Reading the Interface of a Minibinder for a Bacteroidota Protein

The starting design is a 67-residue minibinder that lays its third helix against a largely helical face of the target, a Bacteroidota protein annotated as a nuclear pore complex subunit. All the complexes here are computer models, and every binding outcome is a prediction drawn from them rather than a measurement.

Target sequence: MVYPEKYIKEISKRTPWIILEPGKLFIMGRSIPENPGDFYRPLQAWITDYTQKYRGSTKIILGFEYINTASMKWIYTILREMSQVKEFARDATITWYYEEGDEDMKDLGLILKSLVVSTFTMIEVEEMDKGRYEMVLAARK

Starting binder sequence: MDIDKLTSDELIQKIADLYAQSGIKFDKESLFGFTIEELQIYVKVLIKAVARDRAFKKNGSYYKKKQ

Along that helix, the binder's Ile41, Val45 and Ala49 meet a mostly hydrophobic strip that includes the target's Met72, Ile111 and Leu115. The binder's Glu38 forms a salt bridge with target Arg80, while its Lys48 and Arg52 pair with target aspartates. Binder Asp53 hydrogen-bonds to target Thr69, and binder Phe56 rests against target Tyr66. Each step makes one or two swaps in the baseline, the best design up to that point.

Is F56R bad news for predicted binding? No, it is neither good nor bad. Arginine, on the binder's third helix, lies against target Tyr66 as phenylalanine does, although binder Tyr62 loses touch with that ring. The long arginine side chain may be an adequate substitute for an aromatic surface.

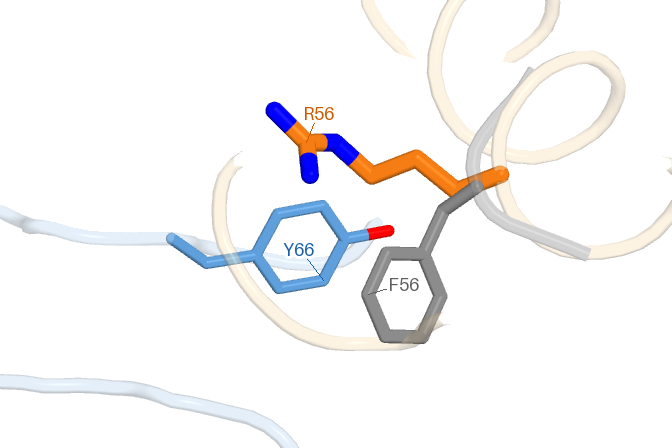
F56R beside target Tyr66, with the old side chain in gray, the new one in orange and target residues in blue. These views use one predicted model apiece and draw its polar contacts as dashes; the text follows the consensus of the predictions, so the two can differ.

Is the F56L variant predicted to bind more strongly than the baseline, or more weakly? Neither; it binds about equally. Leucine also keeps the contact with target Tyr66, suggesting that this position does not need a ring.

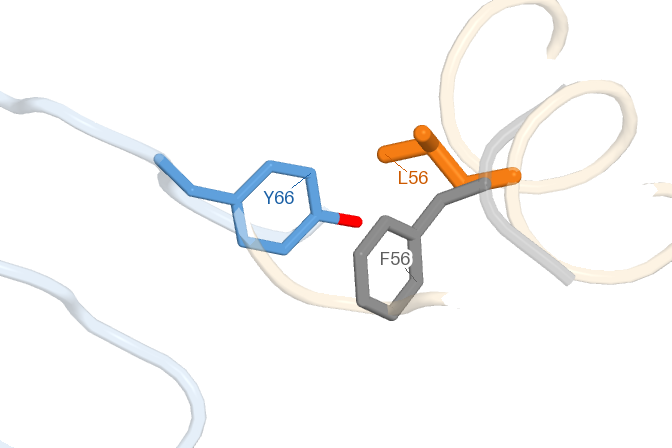
F56L with target Tyr66.

Does F34M damage modeled binding? It doesn't; binding improves. Methionine, in a binder loop, touches target Tyr76 and Arg80 just as phenylalanine does. The gains come elsewhere: binder Ser22 reaches target Thr69, binder Gly33 makes a backbone hydrogen bond to Arg80, and binder Ile41 meets Tyr76. A slimmer, more flexible side chain may let its neighbors settle closer. This design becomes the baseline.

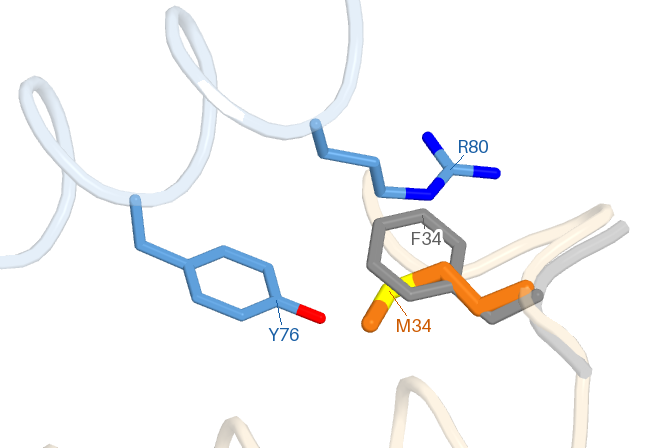
F34M with target Tyr76 and Arg80.

Does K65F spell trouble for predicted binding? No, it makes little difference. Lys65, in the binder's tail, has no lasting partner. Phenylalanine finds target Arg30, but binder Tyr63 leaves target Tyr66, so one peripheral contact may simply replace another.

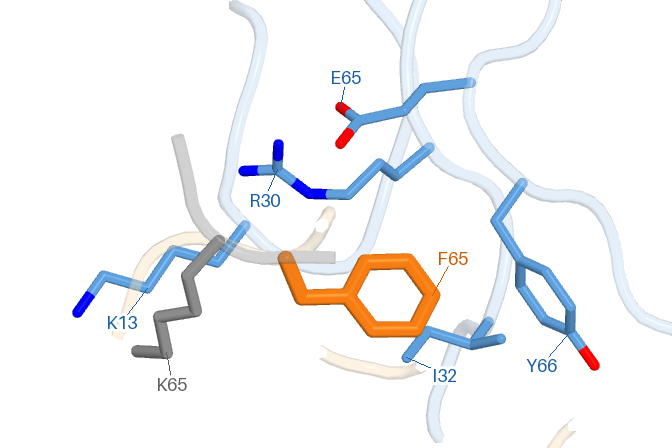
K65F among target Lys13, Arg30, Ile32, Glu65 and Tyr66.

With E38L and K48A together, should we expect a stronger binder or a weaker one? A much weaker one is predicted. Both sit on the third helix. Leu38 keeps the backbone hydrogen bond to target Tyr76 and still touches Arg80, but cannot form the salt bridge. Ala48 gives up lysine's salt bridges to target Asp104 and Asp107 and only grazes Leu108 and Ile111. The contacts gained with F34M also vanish. Lost charge pairing is a likely cause, though the blame cannot be divided between the swaps.

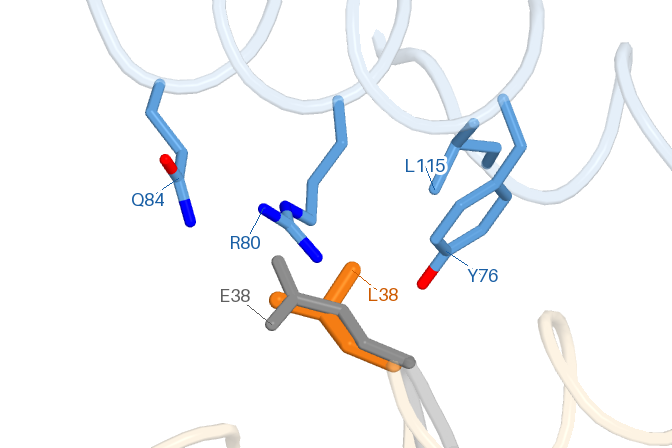
E38L with target Tyr76, Arg80, Gln84 and Leu115.

Do F56I and Y63F harm computed binding? They don't; it holds steady. Ile56 sits against target Tyr66, which Phe56 only brushes in this baseline. In the binder's tail, position 63 loses its hydroxyl and trades Tyr66 for target Arg30, apparently another even exchange.

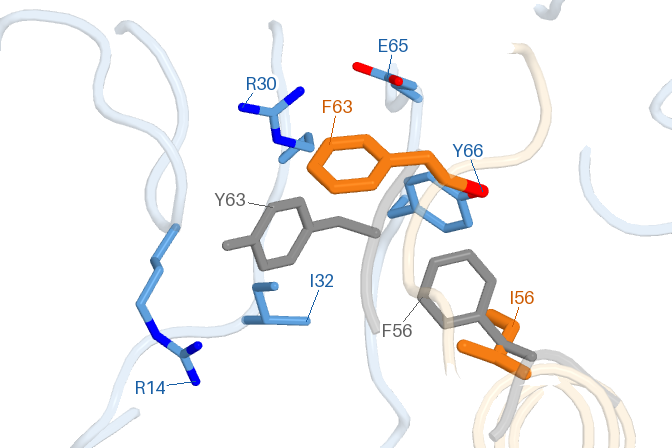
Y63F and F56I near target Arg14, Arg30, Ile32, Glu65 and Tyr66.

Is F56I alone bad news for the prediction? No, neither good nor bad. This time isoleucine, like phenylalanine, makes only glancing contact with target Tyr66, so there seems to be little at stake.

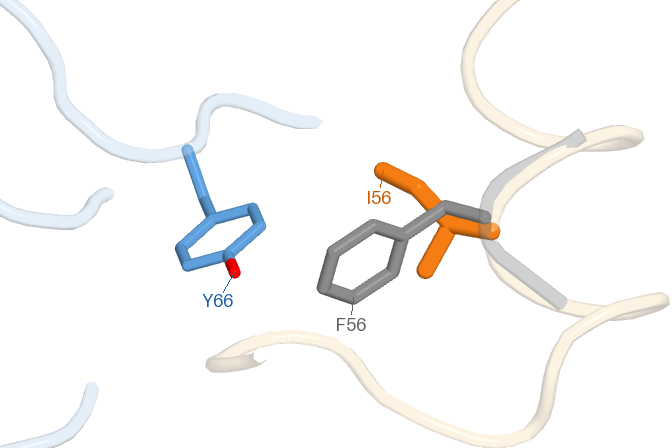
F56I with target Tyr66.

Now that the baseline carries Met34, does F56R give a stronger or a weaker predicted binder? Neither; the two are comparable. Both side chains just skim target Tyr66, and the added charge finds no salt-bridge partner.

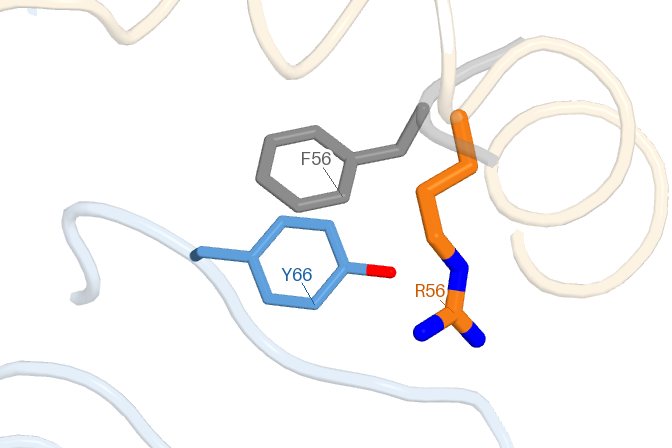
F56R with target Tyr66.

Do Y42D and K65E damage modeled binding? They do; it suffers badly. On the third helix, Tyr42 lies against target Lys73 and Tyr76. The variant adopts a different pose, in which Asp42 hydrogen-bonds to target Thr69 and the tail's previously unengaged Glu65 forms a salt bridge with target Lys13. A short, charged residue is plausibly a poor cover for Tyr76, but this step does not separate the swaps.

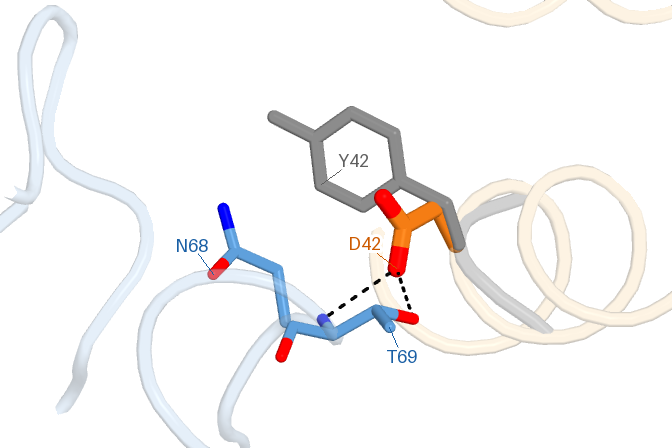
Y42D with target Asn68 and Thr69, the old binder laid onto the new pose.

Are Y42L and A49K bad news for predicted binding? Yes, very bad. The model no longer places the binder with any confidence, so there are no new contacts to read. In the baseline, Tyr42 touches target Lys73 and Tyr76, while Ala49, farther along the helix, nestles against Thr69 and Met72 and makes a backbone hydrogen bond to Thr69. Lysine may be too large for that spot, though either swap could contribute.

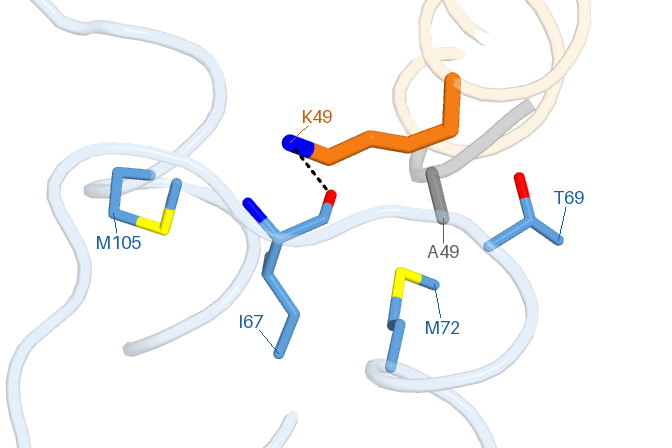
A49K with target Ile67, Thr69, Met72 and Met105.

Which better describes the variant with S22Q and K64H, a stronger or a weaker predicted binder? A far weaker one. On the binder's first helix, Ser22 fits against target Thr69, which the longer glutamine scarcely reaches. In the tail, position 64 exchanges faint contact with target Glu65 and Tyr66 for faint contact with Glu99. Binder Arg52 and Asp53 gain contact with Tyr66, but binder Gly33, Ile41 and Tyr42 lose their links to target Arg80, Tyr76 and Lys73, respectively. Glutamine may disturb the fit near Thr69, although its effect is not isolated.

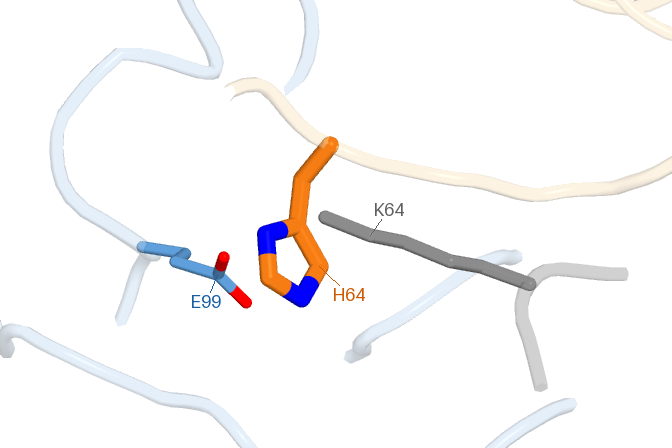
K64H with target Glu99, the old binder laid onto the new pose.

Do R52K and K64I hurt computed binding? They don't; it is stable. Lys52, on the third helix, preserves arginine's salt bridge to target Asp102 and its contact with Asp104, and adds Tyr66 and Met105. Ile64 has no regular partner, and a little packing is lost elsewhere. Keeping a positive charge beside this acidic patch probably matters more than which residue supplies it.

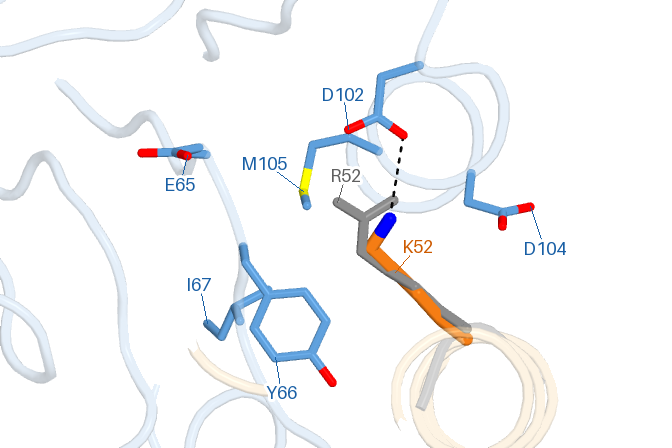
R52K with target Glu65, Tyr66, Ile67, Asp102, Asp104 and Met105.

Is K66R a setback for predicted binding? No, nor is it an advance. The binder's Lys66 forms a salt bridge with target Glu99, whereas arginine makes no persistent contact, and binder Tyr63 leaves target Tyr66. A salt bridge on an exposed tail seems to be worth little.

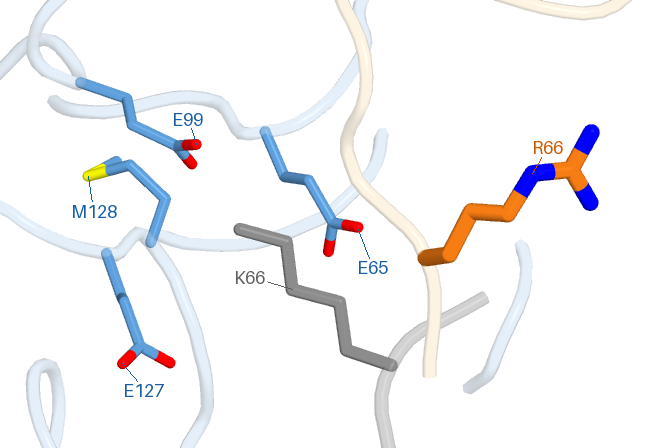
K66R near target Glu65, Glu99, Glu127 and Met128.

Is the K64D variant expected to bind more strongly or more weakly? Neither; it is about level. Lysine hardly reaches target Glu65 and Tyr66, and aspartate only brushes Tyr66. Binder Tyr63 moves to target Arg14, and binder Ile41 loses target Tyr76. Position 64 is probably too loosely engaged for even a charge reversal to matter.

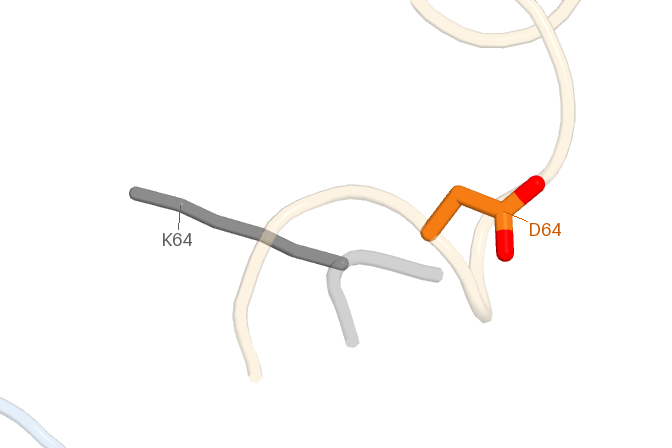
K64D, with the old binder laid onto the new pose and no target residue close enough to draw.

Do I24V and Y42L damage modeled binding? They don't; it improves. Val24, in a binder loop, keeps isoleucine's contacts with target Thr69 and Ala70. Leu42 stays against Tyr76 but releases Lys73. New hydrogen bonds join binder Ser22 to Thr69, the backbone at binder Lys25 to Lys73, and binder Asp53 to target Tyr66, which binder Tyr63 leaves. Smaller hydrophobic side chains may allow a closer approach, but neither swap can claim the credit alone. Since leucine is tolerated here, A49K becomes the likelier cause of the earlier lost pose. Both swaps join Met34 in the new baseline.

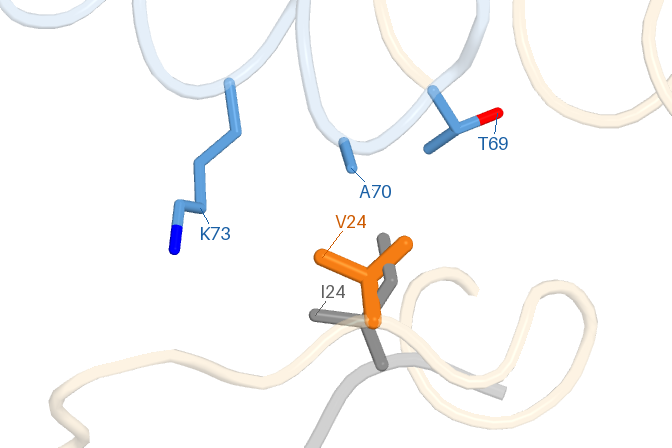
I24V with target Thr69, Ala70 and Lys73.

Are F56Y and K57R bad news for the prediction? No, neither good nor bad. Phe56 rests on target Tyr66 in this baseline, and tyrosine touches it more lightly. Next door on the helix, neither Lys57 nor Arg57 holds on to the target, so little changes at the interface.

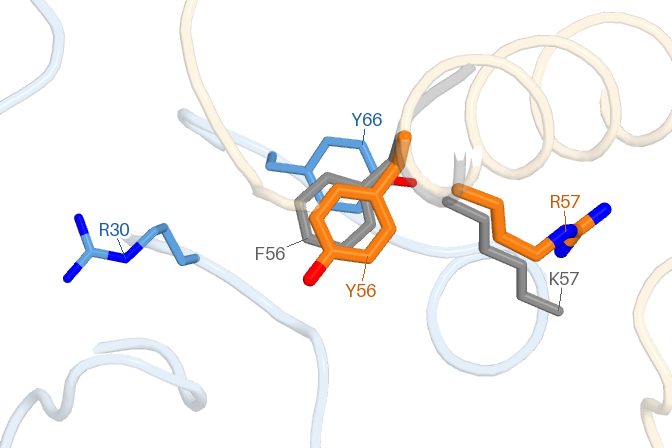
F56Y and K57R near target Arg30 and Tyr66.

Does F56Y by itself make a stronger or a weaker predicted binder? Neither; it binds equivalently. Tyrosine maintains the contact with target Tyr66, and binder Lys66 gains a salt bridge to target Glu99. The extra hydroxyl brings no evident benefit at this permissive position.

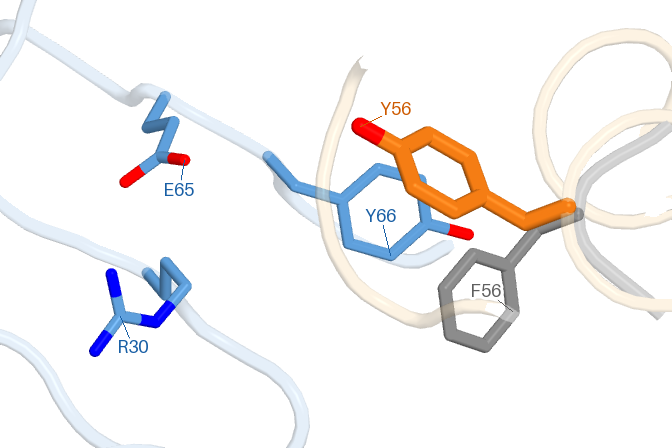
F56Y with target Arg30, Glu65 and Tyr66.

Does Y19F impair computed binding? It doesn't; binding stays about the same, although the pose shifts. On the first helix, Phe19 retains tyrosine's contact with target Lys73 and adds Thr69. Binder Val24 and Phe26 gain packing against Lys73, and Phe26 against Tyr76, while the hydrogen bonds at binder Ser22 and Lys25 disappear and Met34 leaves Tyr76. The gains and losses appear to cancel.

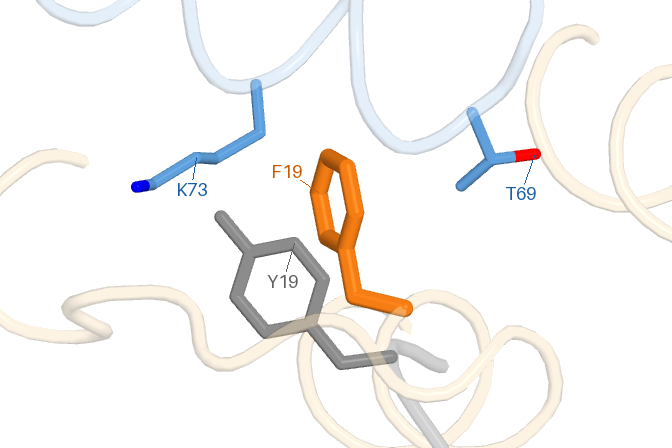
Y19F with target Thr69 and Lys73.

Is S22D bad news for predicted binding? Yes, and by a wide margin. Aspartate still hydrogen-bonds to target Thr69 but lacks serine's close packing. Binder Val24 and Asp53 also lose packing against Thr69, and the backbone bond from binder Lys25 to target Lys73 breaks. Together with the glutamine variant, this suggests a tight site that suits a small, neutral side chain.

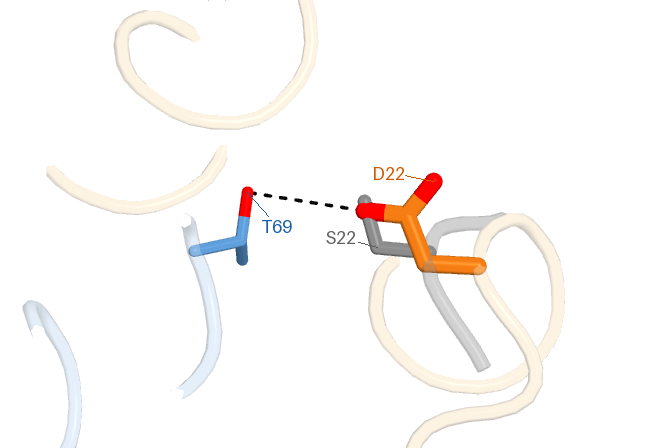
S22D with target Thr69.

The best design overall carries I24V, F34M and Y42L. It is predicted to bind far better than the start, with a confidently modeled interface.

Final binder sequence: MDIDKLTSDELIQKIADLYAQSGVKFDKESLFGMTIEELQILVKVLIKAVARDRAFKKNGSYYKKKQ

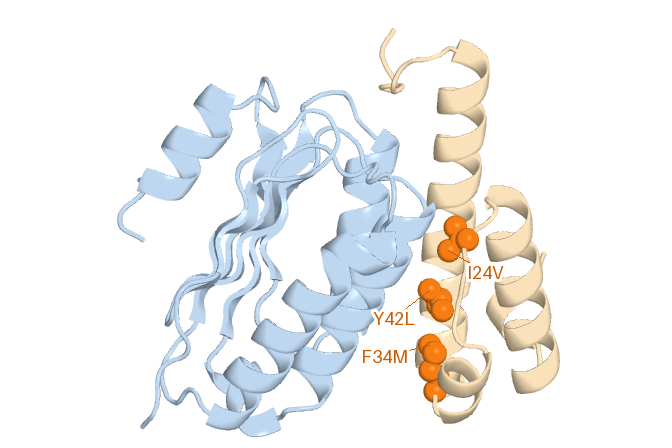
The whole final complex, with the target in pale blue, the binder in pale orange and side chains that differ from the start as orange spheres.

For this target, the predictions favor a close fit around its Thr69 and Tyr76. Near Thr69, that means a small, neutral Ser22, a compact hydrophobic Val24, a tiny Ala49 and a hydrogen-bonding Asp53 on the binder. Against Tyr76, it means nonaromatic hydrophobic residues such as Met34 and Leu42. The binder's Ile41 and Val45 cover the strip around target Met72 and Ile111, though neither is varied here.

The predictions also favor matched charges: binder Glu38 facing target Arg80, Lys48 facing Asp104 and Asp107, and arginine or lysine at 52 facing Asp102. Binder position 56 and the tail accept many swaps without gain. The clearest thing to avoid is aspartate at 22. Glutamine at 22, aspartate at 42, lysine at 49 and removal of the charges at 38 and 48 also look risky, though that evidence comes only from paired swaps.